Q: The target is a DUF86 domain-containing protein from Chloroflexota: MPGRDWRFRLDHIVEAIDYILGYTQGLTFEQFCQNSMAVHATIHNFEIVGEAARNVPQALKDQHPEVPWQDMIDMRNVVAHHYFGIELTIIWRTIQNNLPPLAIQIRDILDSHDDV

The starting nanobody, numbered sequentially along its chain, is: QVQLQESGGGLVQAGGSLRLSCAASGTIFQKPFNGWYRQAPGKERELVAGIYKKGSTAYADSVKSRFTISRDNAKNTVYLQMNSLKPEDTAVYYCAALGFFSIDDDYWGQGTQVTVSS

A model of the two together, with the target as the first chain:
Amino acid sequence: MPGRDWRFRLDHIVEAIDYILGYTQGLTFEQFCQNSMAVHATIHNFEIVGEAARNVPQALKDQHPEVPWQDMIDMRNVVAHHYFGIELTIIWRTIQNNLPPLAIQIRDILDSHDDV
Amino acid sequence: QVQLQESGGGLVQAGGSLRLSCAASGTIFQKPFNGWYRQAPGKERELVAGIYKKGSTAYADSVKSRFTISRDNAKNTVYLQMNSLKPEDTAVYYCAALGFFSIDDDYWGQGTQVTVSS
Repeated sequence: MPGRDWRFRLDHIVEAIDYILGYTQGLTFEQFCQNSMAVHATIHNFEIVGEAARNVPQALKDQHPEVPWQDMIDMRNVVAHHYFGIELTIIWRTIQNNLPPLAIQIRDILDSHDDV
Repeated sequence: QVQLQESGGGLVQAGGSLRLSCAASGTIFQKPFNGWYRQAPGKERELVAGIYKKGSTAYADSVKSRFTISRDNAKNTVYLQMNSLKPEDTAVYYCAALGFFSIDDDYWGQGTQVTVSS
């Protein structure tokens, strides 16, 4: 694999997820939908997650097939449709249910591949 | 029809143990992620532990080393072994079978109360 390029990508994924979780902490769904700054910042960070996941080397993805790499990439399609309003429910559900375990999973990869 | 059924909750003294069970139908059990979430009064629902279809697990920091999630594929059942319980573990515990990044595939149990007295 190229140097530590994949580590940089995983760091970006975790950082973006942490931002999303921070922006939405303590909000209800209705409060989230009414907070256009939180919505737009969340969408931006989902795009970062997707771009970083697209650039993770296939060899690393093959070692960790339990990670939803393609779903992370495809989230861009969901966020692109947020302008119609119905996708905010999908975005919210993803934040509440999927992002916390995903962040743990990516951190575990970073920790398990620590060498020198 | 019952899709996910939690059992094993109750009242326990601090330092004690409980084992939660979540029985699922076969189709629901095949979701990519099975997990336990909890919600205390006045707080947001939070991840406790999860297990992915291929066996990797995720634990919240607050329960790491004390709780163990496991799965019995023959019985379509997910377990949460909770040891060294603390009063802050008091919450309603929900079993979930989740699709990933999809609204149509999520299933939730009704919840079981766990109360840890000091």

A: Every structure and binding effect described here is a computed prediction, not a measurement.

Q: What does Y52N/L98N do to the binder in the first round?

A: It is predicted to bind far worse. The binder's Tyr52, in CDR2, lies against target Gln105 and hydrogen-bonds to it, while its Leu98, in CDR3, grazes target Asn97 and Asn98. The variant has no reliable placement, so blaming the smaller, more polar asparagines is only an inference. The starting design stays.

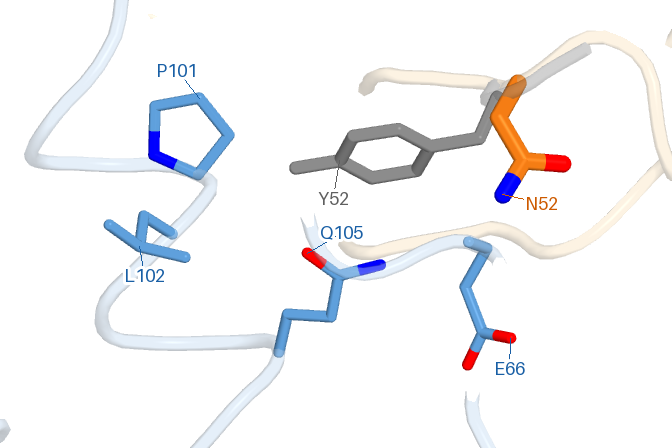
Y52N laid onto the earlier pose, with the old side chain gray, the new one orange, and target Glu66, Pro101, Leu102 and Gln105 blue. Only one of the repeated predictions is pictured each time, with dashes for its possible hydrogen bonds; the text follows the consensus of the predictions, so the two can differ.

Q: What about F33Y/Y52F/F101L/I103P?

A: The calculation favors it, and it becomes the best design so far. Binder Tyr33, in CDR1, still rests on target Pro101. Binder Phe52 gives up the hydrogen bond but packs against target Pro101 as well as Gln105. In CDR3, Leu101 keeps target Asp71 and Met75, trading Met72, Thr94, Asn98 and Leu102 for Asp74 and Val78. Binder position 103 moves from target Arg93 to Ile90, and the unchanged binder Phe100 gains target Met75 and a backbone hydrogen bond to Arg93. A better nonpolar fit is plausible, though no single change can take the credit.

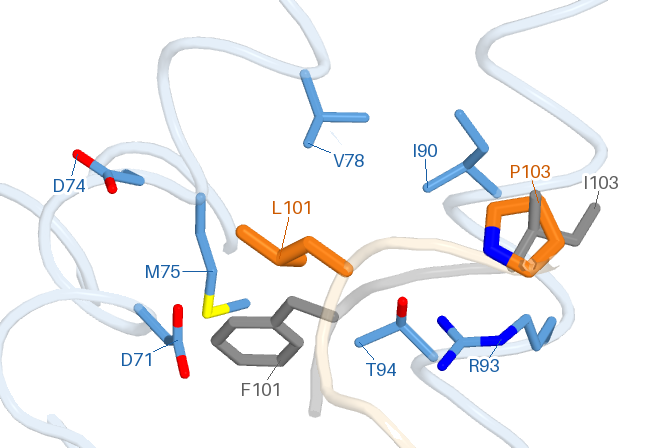
F101L/I103P near target Asp71, Asp74, Met75, Val78, Ile90 and Arg93.

Q: Building on that, how does L101I/P103D fare?

A: It scores below the best design so far and is dropped. Binder Ile101 loses target Asp74 and Val78 while picking up Thr94, and binder Asp103 lacks the proline's contact with target Ile90. Both new residues make backbone hydrogen bonds to target Arg93, which apparently do not repay the lost packing.

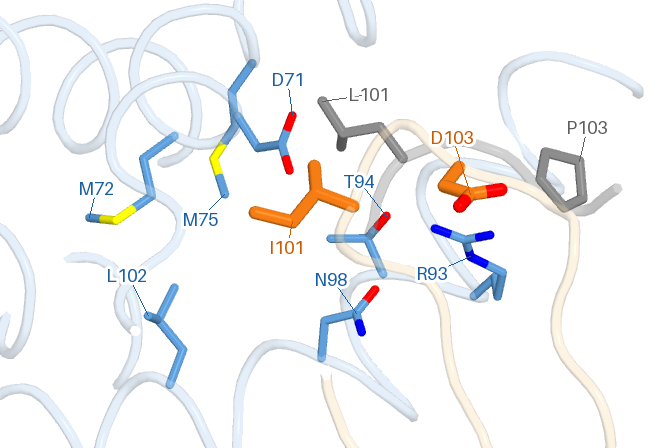
L101I/P103D near target Asp71, Met75, Arg93 and Thr94.

Q: And Y33R/L98I?

A: The predicted effect is strongly negative. Beforehand, the binder's Tyr33 and Leu98 lean on target Pro101 and Asn97, respectively; afterward, no dependable pose emerges. A charged arginine may be a poor partner for proline's nonpolar ring, but the isoleucine could also be responsible.

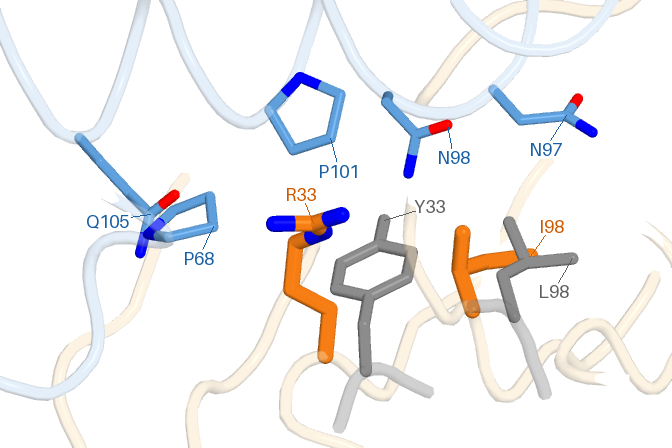
Y33R/L98I near target Asn97, Asn98 and Pro101.

Q: What happens with Y33L/F52Q/A58G/L101M?

A: It is predicted to destabilize the complex greatly, leaving the new contacts uncertain. The binder's Tyr33, Phe52 and Ala58 all touch target Pro101, and its Leu101 covers the helix around target Met75. Removing both rings and a methyl group may thin the packing around that proline.

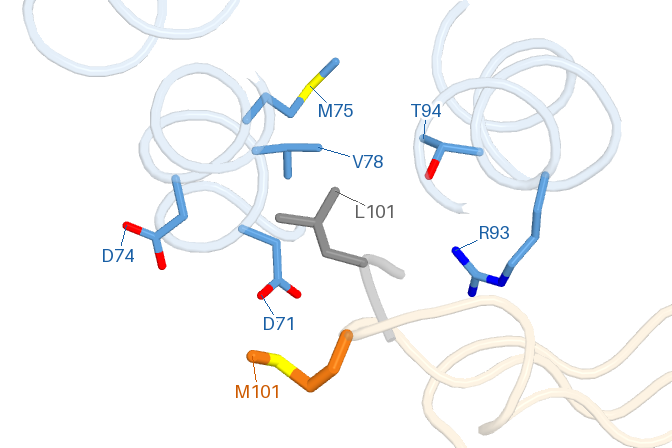
L101M laid onto the earlier pose, near target Asp71, Asp74, Met75 and Val78.

Q: How does F100M/D106E compare?

A: It scores far below the best design so far, with no trustworthy pose. Binder Phe100 fits against target Pro68, Asp71, Met75, Asn98 and Leu102, while binder Asp106 forms a salt bridge with target Arg93. The changes preserve nonpolar character and charge, respectively, which suggests that shape or length matters too.

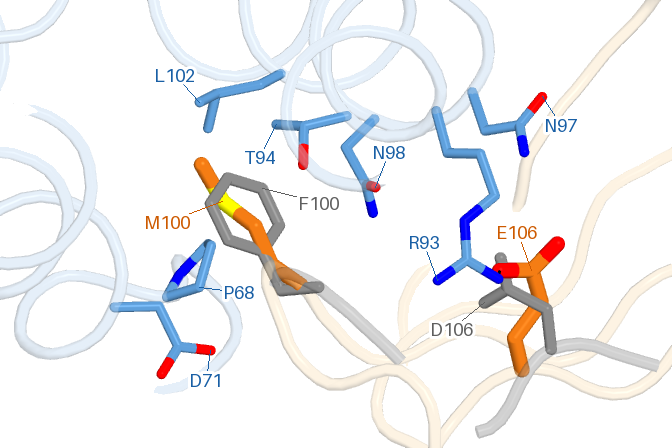
F100M/D106E near target Pro68, Asp71, Arg93 and Leu102.

Q: What does L101R/S102Y give?

A: This pair is predicted to bind worse. Binder Arg101 forms a salt bridge with target Asp71 but gives up leucine's packing along that helix. Binder position 102 only brushes the target, at Arg93 before and Val78 after, and binder Phe100 exchanges target Met75 for Met72. A charge pair seems a poor substitute for nonpolar coverage here.

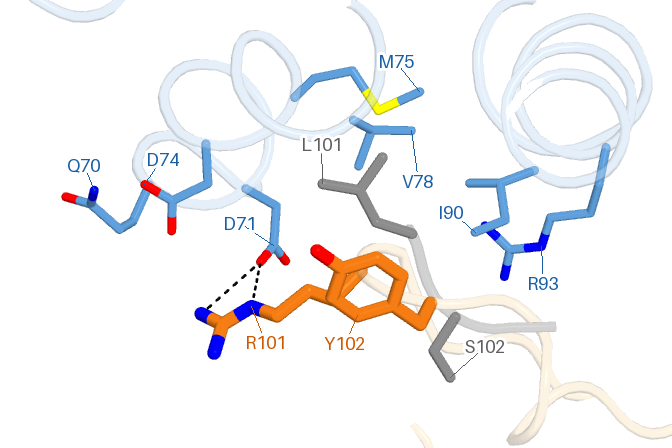
L101R/S102Y near target Asp71, Met75, Val78 and Arg93.

Q: And the round with Y33T/S102T?

A: It is strongly disfavored by the calculation. Binder Tyr33 sits against target Pro101, whereas binder Ser102 hardly reaches target Arg93. Threonine may be too short to cover the proline, but the variant cannot be placed well enough to tell.

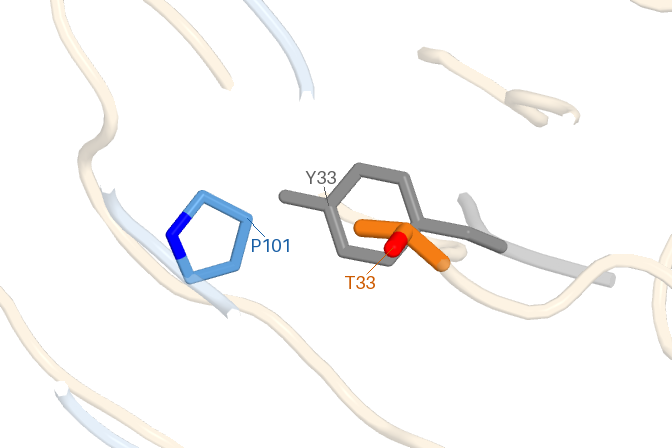
Y33T beside target Pro101.

Q: What comes of Y33F/Y59R/L98S/P103A?

A: Predicted binding is much worse, and the pose is unresolved. Binder position 33 returns to its original ring, and binder Tyr59 has only a marginal contact with target Ile104 to lose. Shrinking the binder's Leu98 and Pro103 could cost their packing against target Asn97 and Ile90, though the effects cannot be separated.

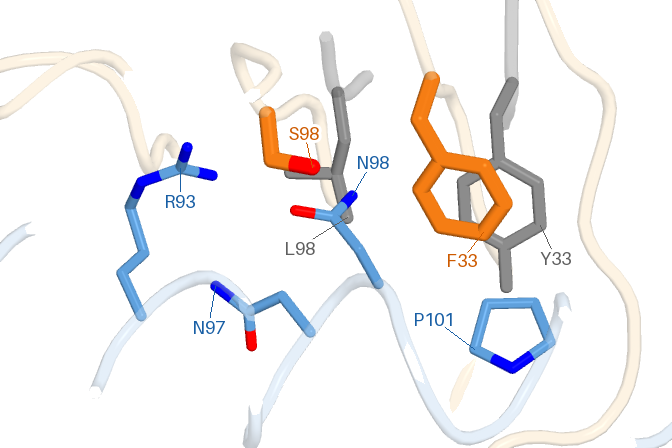
Y33F/L98S near target Arg93, Asn97, Asn98 and Pro101.

Q: How about F100D/S102T?

A: The calculation heavily disfavors it. Binder Asp100 keeps the backbone hydrogen bond to target Arg93 but loses most of the ring's packing and puts a negative charge beside target Asp71. Binder Thr102 now meets that same aspartate, and binder Leu101 trades target Asp74 for Thr94. Lost packing and charge repulsion are the likely costs.

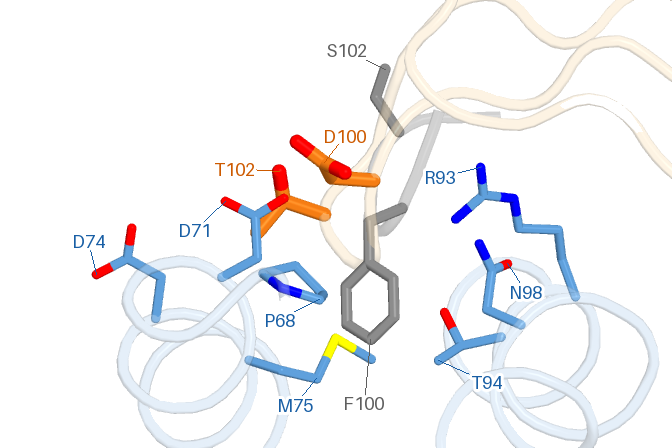
F100D/S102T near target Pro68, Asp71, Met75 and Arg93.

Q: What is the result of F52L/Y59R/G99D/F100L?

A: It has a large negative predicted effect, with no credible pose. The binder loses the Phe52 ring over target Pro101 and the Phe100 ring by target Pro68. Its Gly99, whose backbone hydrogen-bonds to target Arg93 and Asn98, also acquires a side chain, which might restrict the loop's shape.

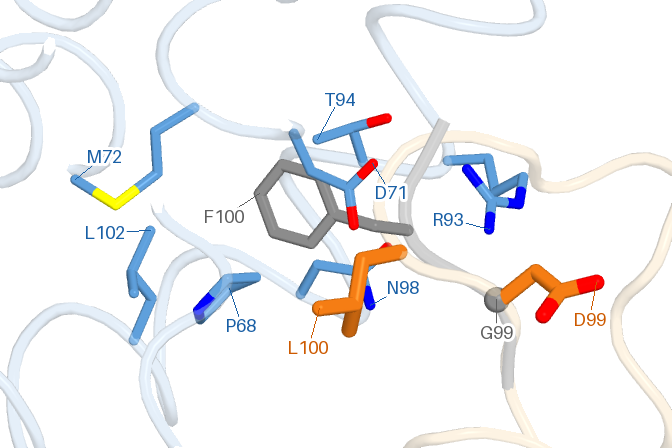
G99D/F100L laid onto the earlier pose, near target Pro68, Asp71, Arg93 and Asn98.

Q: And T57G/F100D?

A: It is predicted to destabilize the complex severely. Binder Thr57 only skims target Asp108, so suspicion falls on replacing the extensively packed binder Phe100 with an acid. That remains an inference, since the variant's position is uncertain.

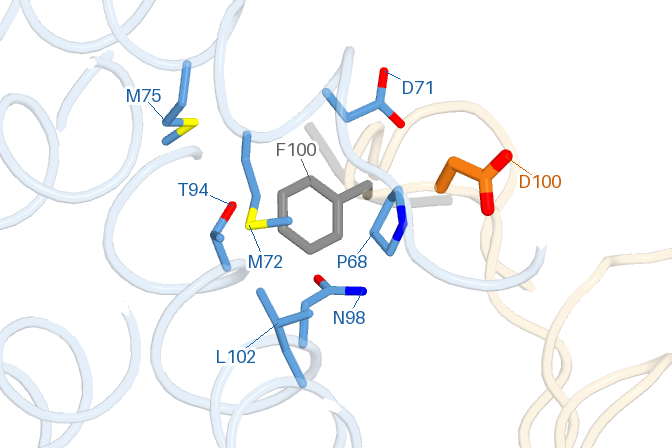
F100D near target Pro68, Asp71, Met75 and Leu102.

Q: Where does S56G/L98I land?

A: It scores far below the best design so far. Binder Gly56 loses serine's hydrogen bond to target Gln105, while binder Ile98 still meets target Asn97. Elsewhere, the binder's Arg45 and Gly99 lose hydrogen bonds to target Asn97 and Arg93, and its Phe100 leaves target Pro68. New contacts, including a salt bridge from binder Lys64 to target Asp108, apparently fail to compensate.

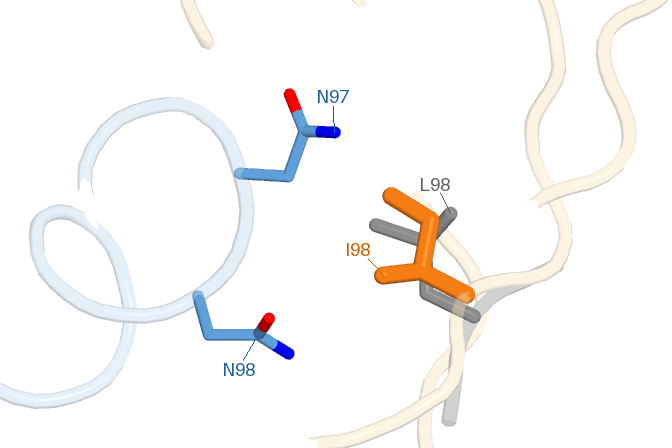
L98I beside target Asn97 and Asn98.

Q: What does F52T/Y59V/G99K/F100R do?

A: It is predicted to bind far worse, and the pose shifts. Binder Arg100 forms a salt bridge with target Asp71 but lacks the ring's broad packing, and binder Lys99 loses glycine's backbone hydrogen bonds. Binder position 52 moves from target Pro101 and Gln105 to Ile104, while binder Val59 has no lasting contact. Again, matching the target's charge seems insufficient.

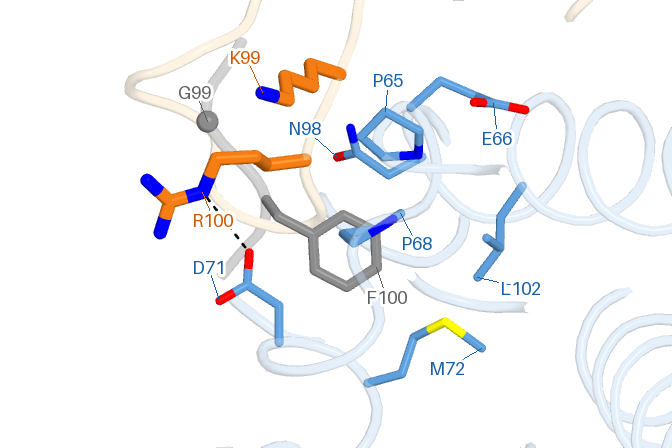
G99K/F100R near target Pro65, Glu66, Pro68, Asp71 and Asn98.

Q: How does K31F/P32W fare?

A: It is predicted to stabilize the complex, and both changes are carried forward. Neither original CDR1 residue touches the target consistently, nor does the new Phe31. Binder Trp32, however, lies against target Pro68, Asn98, Pro101 and Leu102 and hydrogen-bonds to Gln105. Its large ring with an NH donor suits this partly polar patch and probably explains the gain, although it is not tested alone. Meanwhile, binder Phe100 swaps target Met75 for Met72 and adds a backbone hydrogen bond to Asn98, and the binder's Ala58 and Leu101 lose target Pro101 and Val78, respectively.

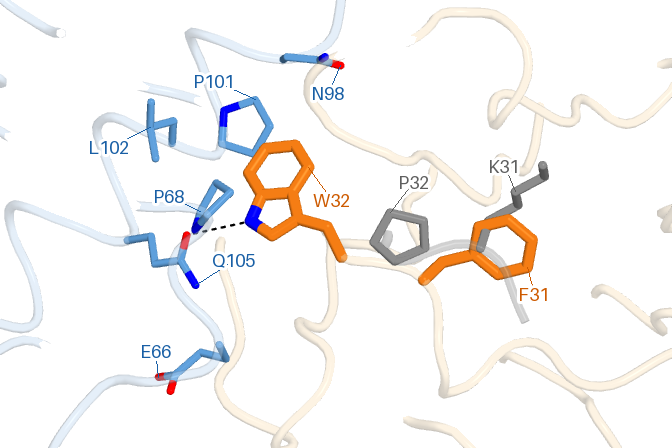
K31F/P32W near target Pro68, Asn98, Pro101, Leu102 and Gln105.

Q: From there, what about Y33L/S102D?

A: The predicted effect is positive, making this the best design so far. Binder Leu33 still covers target Pro101, so a ring seems unnecessary there. Binder Asp102 only grazes target Arg93, losing the backbone hydrogen bond that serine makes in the preceding design. Binder Phe100 regains target Met75, and binder Leu47 loses target Pro100. These contacts do not clearly explain the improvement.

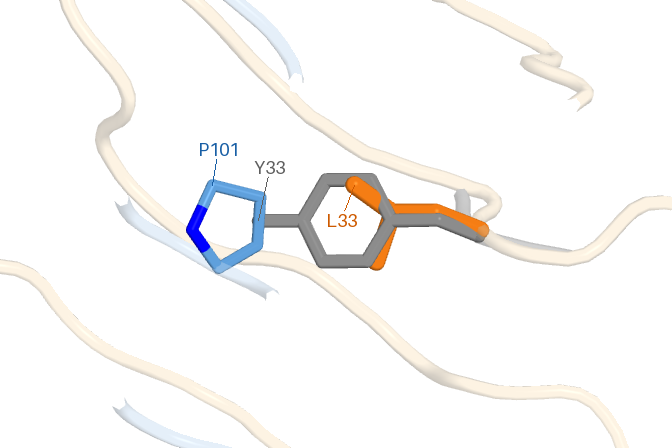
Y33L beside target Pro101.

Q: And F52N/F100N?

A: The calculation strongly disfavors it and yields no reliable pose. Small polar amides probably cannot replace the binder's Phe52 against target Pro101 and Gln105, or its Phe100 among target Pro68, Met72, Met75 and Leu102.

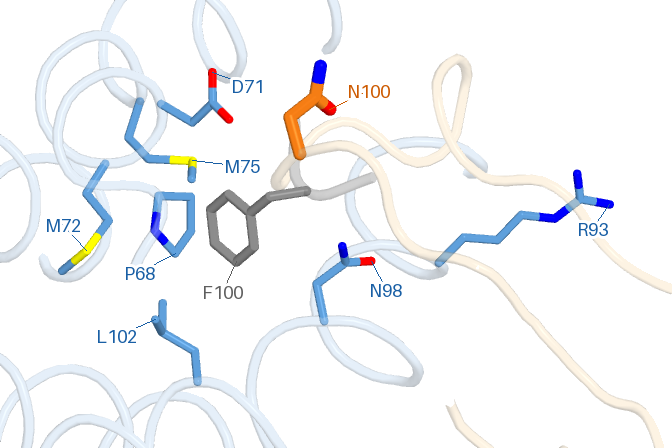
F100N near target Pro68, Met72, Met75 and Leu102.

Q: Which design is best overall?

A: The one carrying K31F/P32W/F33L/Y52F/F101L/S102D/I103P relative to the start. It is predicted to bind far better than the starting nanobody, with a confidently modelled interface. Its sequence is: QVQLQESGGGLVQAGGSLRLSCAASGTIFQFWLNGWYRQAPGKERELVAGIFKKGSTAYADSVKSRFTISRDNAKNTVYLQMNSLKPEDTAVYYCAALGFLDPDDDYWGQGTQVTVSS

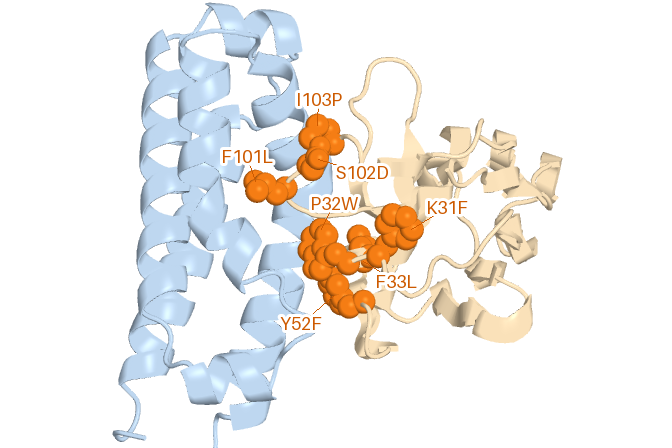
The whole final complex, with the target pale blue, the binder pale orange and side chains that differ from the start as orange spheres.

Q: What does this target want from a binder?

A: The predictions favor broad nonpolar packing against its helices. In CDR3, that means Phe100 against target Pro68, Met72, Met75 and Leu102, with binder Leu101 reaching target Met75 and Val78, and binder Pro103 on target Ile90. Around target Pro101, they favor the binder's large Trp32, a nonpolar side chain such as Leu33 and an aromatic ring at 52. Polar contacts complete the interface: binder Asp106 pairs with target Arg93, the CDR3 backbone hydrogen-bonds to target Arg93 and Asn98, and framework Tyr37 bonds to the backbone of target Asn97.

They argue against removing the binder's rings at 52 and 100, placing charges at 100 or 101, or replacing its Gly99 or Leu98. Because every round combines changes, these preferences are inferred from patterns and not established for any one residue.